The binder covered an exposed β-strand and the neighbouring helices of a LysR family transcriptional regulator from Bacillota. The strand offered backbone hydrogen bonds and hydrophobic side chains, while the helices mixed charged and nonpolar groups.

Target sequence: MELRQLSYFTTIVNEGNISQAAKKLNISQPPLSHQMKLLEAELGVTLFERGSRHIRLTPAGKTFYDRALAILDLSQTARTELTAQKQEIQGVVRLGIISSAVDL

Starting minibinder, 65 residues: QITLPDGSKYFEFDLNMNFTGGSEKDFFRAVFRRARRAANKSNYSEADKRAIYRTASLMDDIVDQ

Backbone model:
Amino acid sequence: MELRQLSYFTTIVNEGNISQAAKKLNISQPPLSHQMKLLEAELGVTLFERGSRHIRLTPAGKTFYDRALAILDLSQTARTELTAQKQEIQGVVRLGIISSAVDL
Amino acid sequence: QITLPDGSKYFEFDLNMNFTGGSEKDFFRAVFRRARRAANKSNYSEADKRAIYRTASLMDDIVDQ
Repeated sequence: MELRQLSYFTTIVNEGNISQAAKKLNISQPPLSHQMKLLEAELGVTLFERGSRHIRLTPAGKTFYDRALAILDLSQTARTELTAQKQEIQGVVRLGIISSAVDL
Repeated sequence: QITLPDGSKYFEFDLNMNFTGGSEKDFFRAVFRRARRAANKSNYSEADKRAIYRTASLMDDIVDQ
């Protein structure tokens, strides 16, 4: 399991379709799809629901998405700690998101 | 969540942050990653989750400019 595979997986979920994820990752769709099949085979689970128009996560996919986001966050934190003055900032951020209906 | 008069939706998250140094860009990326994690764990509909994920992705793109 590689950090690249986690980045690919989370990008597919974030974008909501594999074509847009491939564009954001600056790769073609076939290698992106291939890496997802390898990831599912390594994990021994299915991450995406079949037959959905939109990307939908299986229950295992929802668990892995949370863990993948946490791993990628920790990877970035580790790099930041090597190059920046360490100052831990703790607190609660209240974030409001306004989203227009974009379903097609 | 709240549906506004124009049909748009408002989602609010209280995000517990434990951020170690870095740029403002890194901080905002961490915030939006936490928001995605909160949305993923929520009882929001799948369509609402997709909207949240997509909005956070657009915000990441803005931060990267």

The binder's second strand paired with target residues 89–99, its first helix lay against target residues 62–73, and its second helix reached target N14, E15 and K24. All structures were computer models, and effects on binding were predicted from them rather than measured. Each trial altered the best design so far, called the reference, and only changes that improved on it were kept.

## Trial 1: G22I and R37T

Binder G22 grazed target T80, while R37 formed a salt bridge with target D66, rested on L69 and lay near the like-charged R67. The double change was disfavored by the calculation. I22 gained packing against target T80 and I89, but T37 scarcely reached D66 or L69, and binder R36 lost its hydrogen bond to target N14. The losses probably outweighed the new packing.

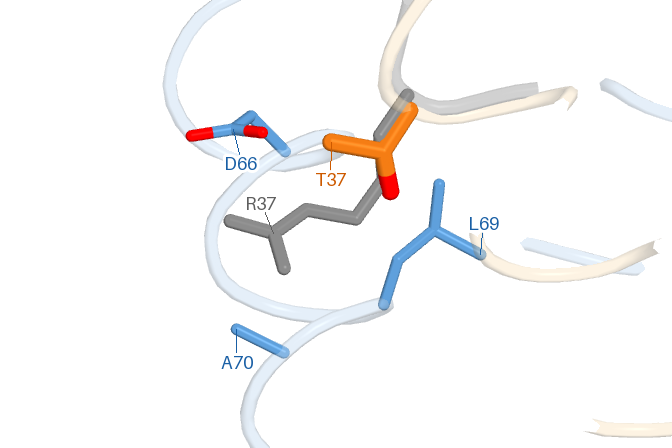
R37T, with the old side chain gray, the new one orange, and target D66, L69 and A70 blue. The close-ups each come from a single predicted structure, whose polar contacts are dashed; only those that persist from model to model count as bonds in the text.

## Trial 2: R36S and N40E

Binder R36 hydrogen-bonded to target N14, and N40 bonded to the backbone of target K62 and touched Y65. Predicted binding was greatly reduced. The variant could not be placed reliably, so lost hydrogen bonds remained only a possible cause.

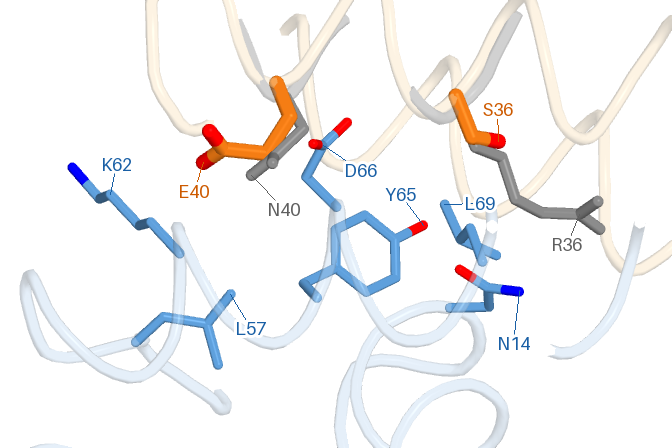
R36S and N40E with target N14, K62, Y65 and D66.

## Trial 3: F11I

Binder F11 paired through its backbone with target I97. The isoleucine variant was a poorer predicted binder. The pairing survived, but neighbouring E12 lost its salt bridge to target R94, suggesting an indirect effect along the strand.

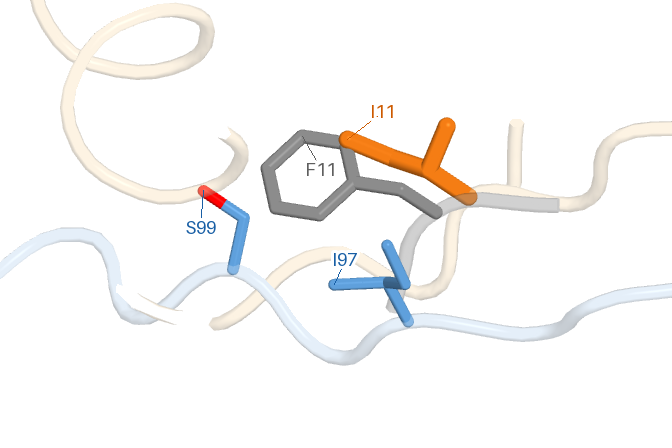
F11I beside target I97 and S99.

## Trial 4: F32I

F32, in the binder's first helix, rested against target L95. Predicted binding was essentially unchanged, and the reference stood. I32 made no persistent contact, but gains elsewhere, including binder M59 against L95, may have compensated.

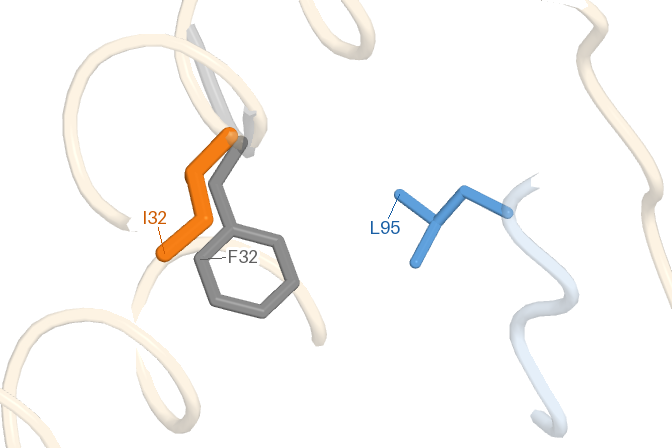
F32I and target L95.

## Trial 5: A51L and T55V

In the binder's second helix, A51 brushed target S99 and T55 lay against target I97. The calculation neither favored nor disfavored the pair. L51 packed against S99, V55 retained I97, and both reached target V102. The contacts did not explain why this brought no benefit.

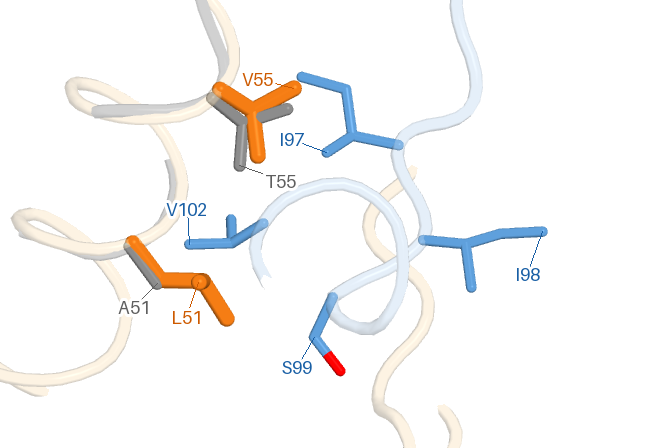
A51L and T55V with target I97, S99 and V102.

## Trial 6: S8A and Y10W

Binder S8 lightly touched target residues 98–100, and Y10 covered target G96 and I98. The variant was predicted to bind more weakly. Its position on the target was uncertain; the larger indole may have fitted poorly, but neither change was tested alone.

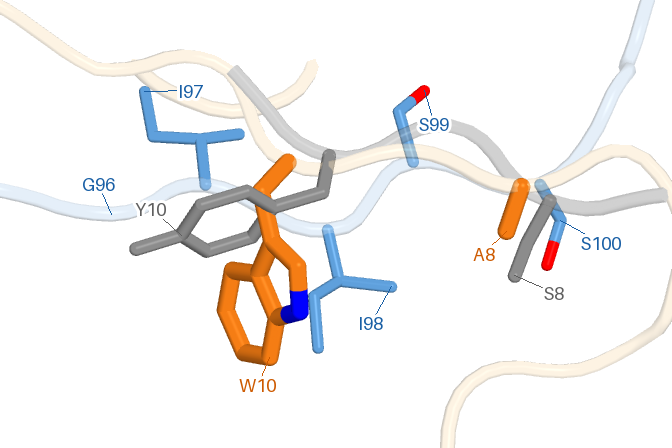
S8A and Y10W, laid onto the earlier design's pose, with target G96, I98 and S99.

## Trial 7: R33N

Binder R33 lay against target L69 and formed a salt bridge with D73. Predicted binding improved, and R33N entered the reference. N33 touched and hydrogen-bonded to target D73. A short amide may have engaged this carboxylate at less cost in flexibility than a long arginine.

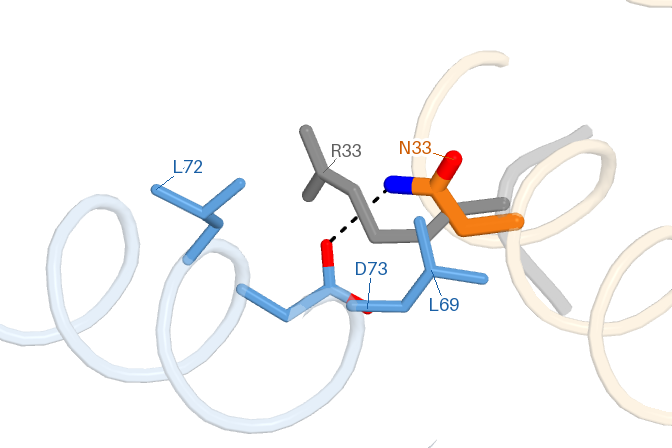
R33N near target L69, L72 and D73.

## Trial 8: R36M

Binder R36 both touched and hydrogen-bonded to target N14. Methionine was disfavored by the calculation. M36 settled against target L69 instead, and despite new contacts from binder D26 and N33, its inability to donate a hydrogen bond probably mattered.

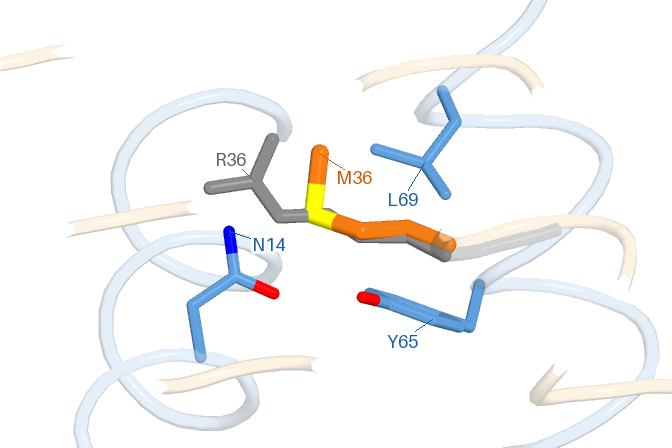
R36M with target N14, Y65 and L69.

## Trial 9: R36H and A47L

The binder's R36, bonded to target N14, was changed together with A47, which had no lasting contact. The result was a much poorer predicted binder. H36 still touched N14 but made no hydrogen bond, and L47 reached target L104. As with methionine, the missing bond was a likely contributor, although L47 could also have been harmful.

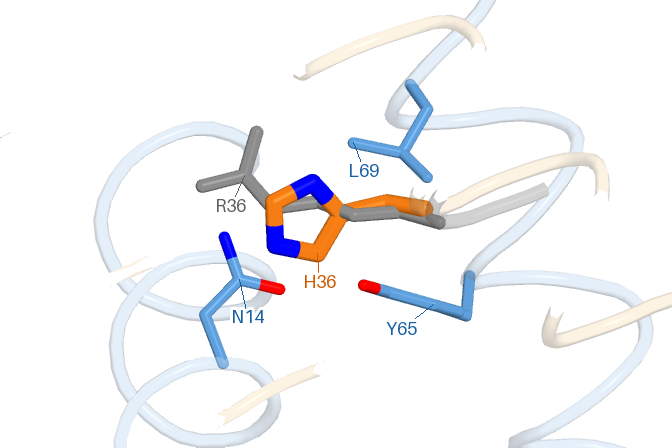
R36H with target N14, Y65 and L69.

## Trial 10: F13Y

Binder F13 paired with the backbone of target L95 and laid its ring against I97. Tyrosine reduced predicted binding. The backbone bond remained but the I97 contact disappeared, perhaps because the hydroxyl was unsuited to these hydrophobic surroundings.

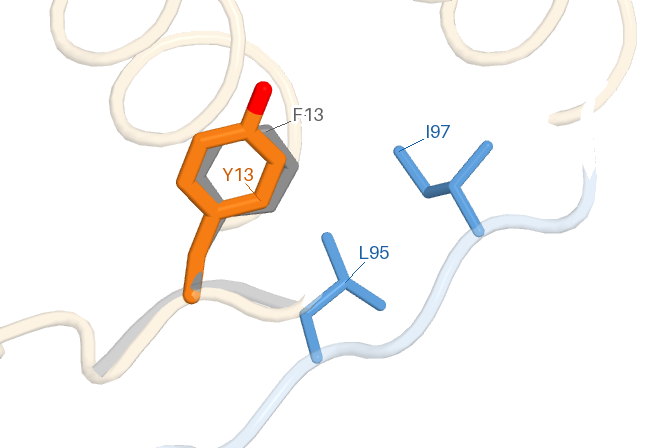
F13Y beside target L95 and I97.

## Trial 11: R37K and N40K

Binder R37 formed a salt bridge with target D66, while N40 bonded to the backbone of target K62 and touched Y65. The two lysines were strongly disfavored by the calculation. No dependable binding geometry emerged, but the result suggested that positive charge alone could not replace the guanidinium and amide groups.

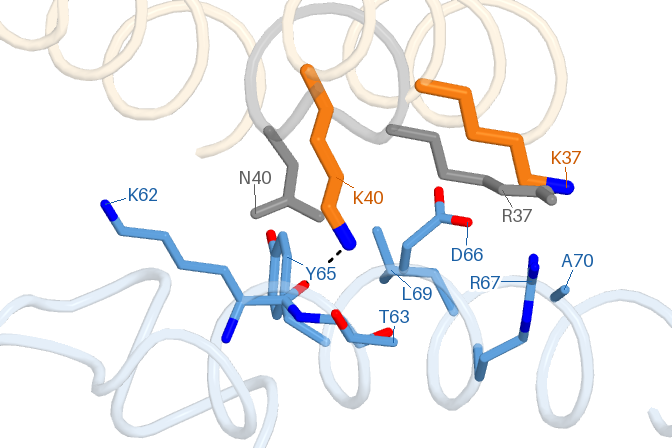
R37K and N40K with target K62, Y65, D66 and R67.

## Trial 12: R50Y and L58R

Binder R50 touched target H54 and formed a salt bridge with D103, whereas L58 had no stable partner. This variant was predicted to bind more tightly and became the reference. Y50 lay against target I55 and R56 and hydrogen-bonded to the L57 backbone. R58 formed a salt bridge with target E15, despite the nearby positive K24. Either change could have supplied the gain, which came despite some lost contacts elsewhere.

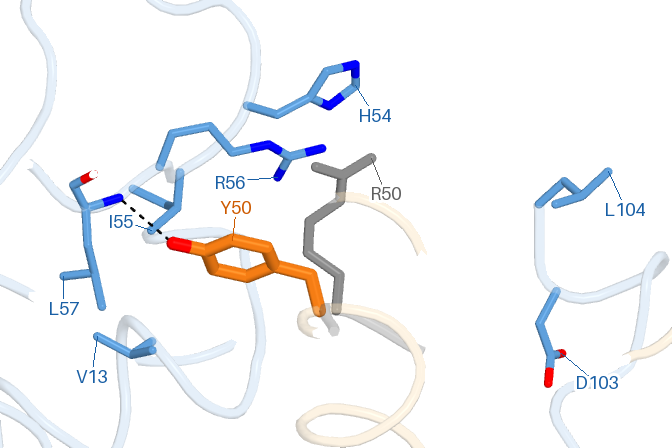
R50Y among target H54, I55, R56, L57 and D103.

## Trial 13: F19L and T55I

Binder F19 both paired with and packed against target I89, and T55 touched target I97. The calculation favored the pair, and both were carried forward. L19 kept only the backbone bond, while binder I55 contacted target I97, S99, A101 and V102. Broader hydrophobic packing was a plausible cause, but valine had brought no gain alongside A51L, and F19L may have contributed.

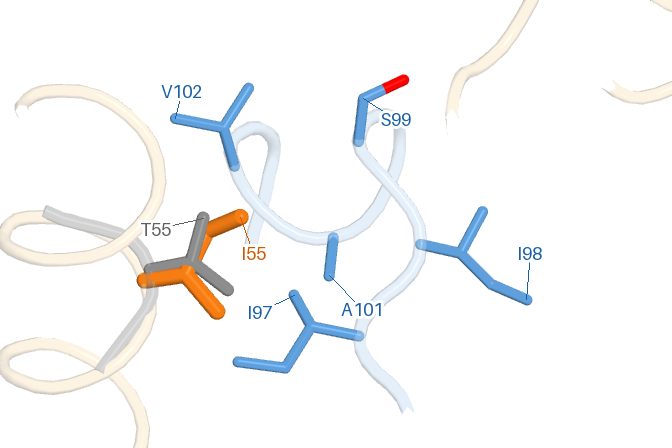
T55I with target I97, S99, A101 and V102.

## Trial 14: T20K

Binder T20 made a backbone hydrogen bond to target T80 and touched E81. Lysine left predicted binding about the same and was not retained. K20 lay against target E81 and E88 without the T80 bond, while binder N18 gained a bond to target Q90, apparently an even exchange.

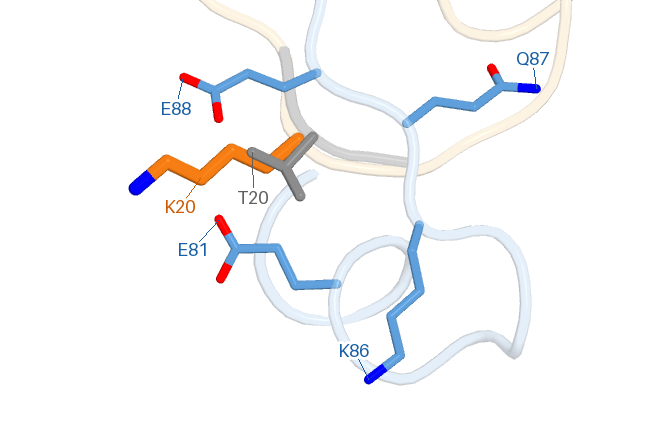
T20K near target E81, K86 and E88.

## Trial 15: A56L

Binder A56 made no sustained contact with the target. The leucine variant was a better predicted binder and replaced the reference. L56 reached target I97, and this hydrophobic contact presumably outweighed the packing lost by binder L4, F11 and F32.

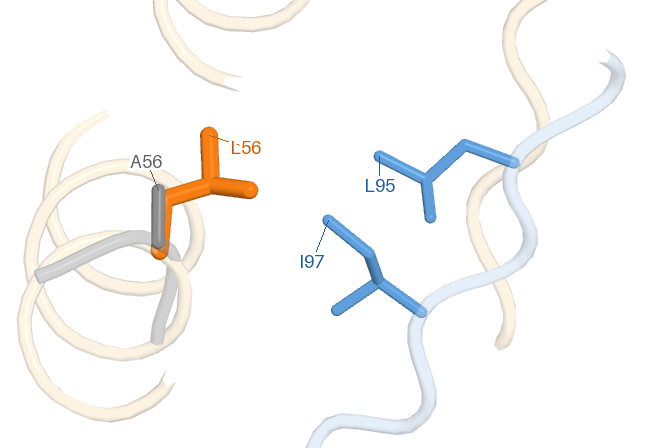
A56L with target L95 and I97.

## Trial 16: F13V

Binder F13 still paired with target L95 and rested on I97. With valine, the design was predicted to bind more weakly. The backbone bond persisted, but the I97 contact was lost, as was that of binder L15 with target L95. Valine was probably too short to replace the ring.

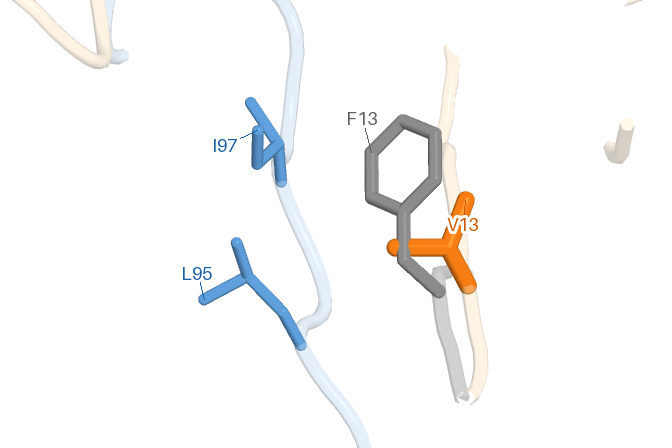
F13V beside target L95 and I97.

## The resulting design and the target's preferences

The best design came from trial 15 and carried F19L, R33N, R50Y, T55I, A56L and L58R. It was a far better predicted binder than the starting design.

Final sequence: QITLPDGSKYFEFDLNMNLTGGSEKDFFRAVFNRARRAANKSNYSEADKYAIYRILSRMDDIVDQ

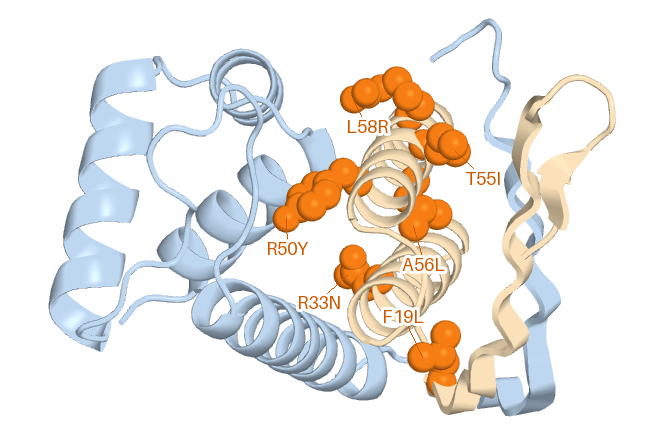
The final complex, with the target pale blue, the binder pale orange, and side chains that differ from the start as orange spheres.

The predictions favored a binder whose residues 9–21 paired with the target's backbone, with acidic side chains at 12 and 14 facing target R94. Around target I97 they favored sizeable nonpolar groups: phenylalanine at binder position 13, leucine at 56 and, less certainly, isoleucine at 55.

Against the target's helices, the predictions favored specific polar partners: binder R36 for target N14, R37 for D66, and N40 for the K62 backbone, although positions 37 and 40 were changed only in combinations. Asparagine was preferred to arginine at binder position 33, though its bond to target D73 did not persist in the final model. Binder Y50, against a target loop, and R58, opposite target E15, were favored together.

The predictions argued against tyrosine or valine at binder position 13, isoleucine at 11, the S8A and Y10W pair, and disruption of the polar group at 36, 37 and 40. Added hydrophobic contact did not reliably improve predicted binding, particularly when it came with the loss of the hydrogen bond to target N14.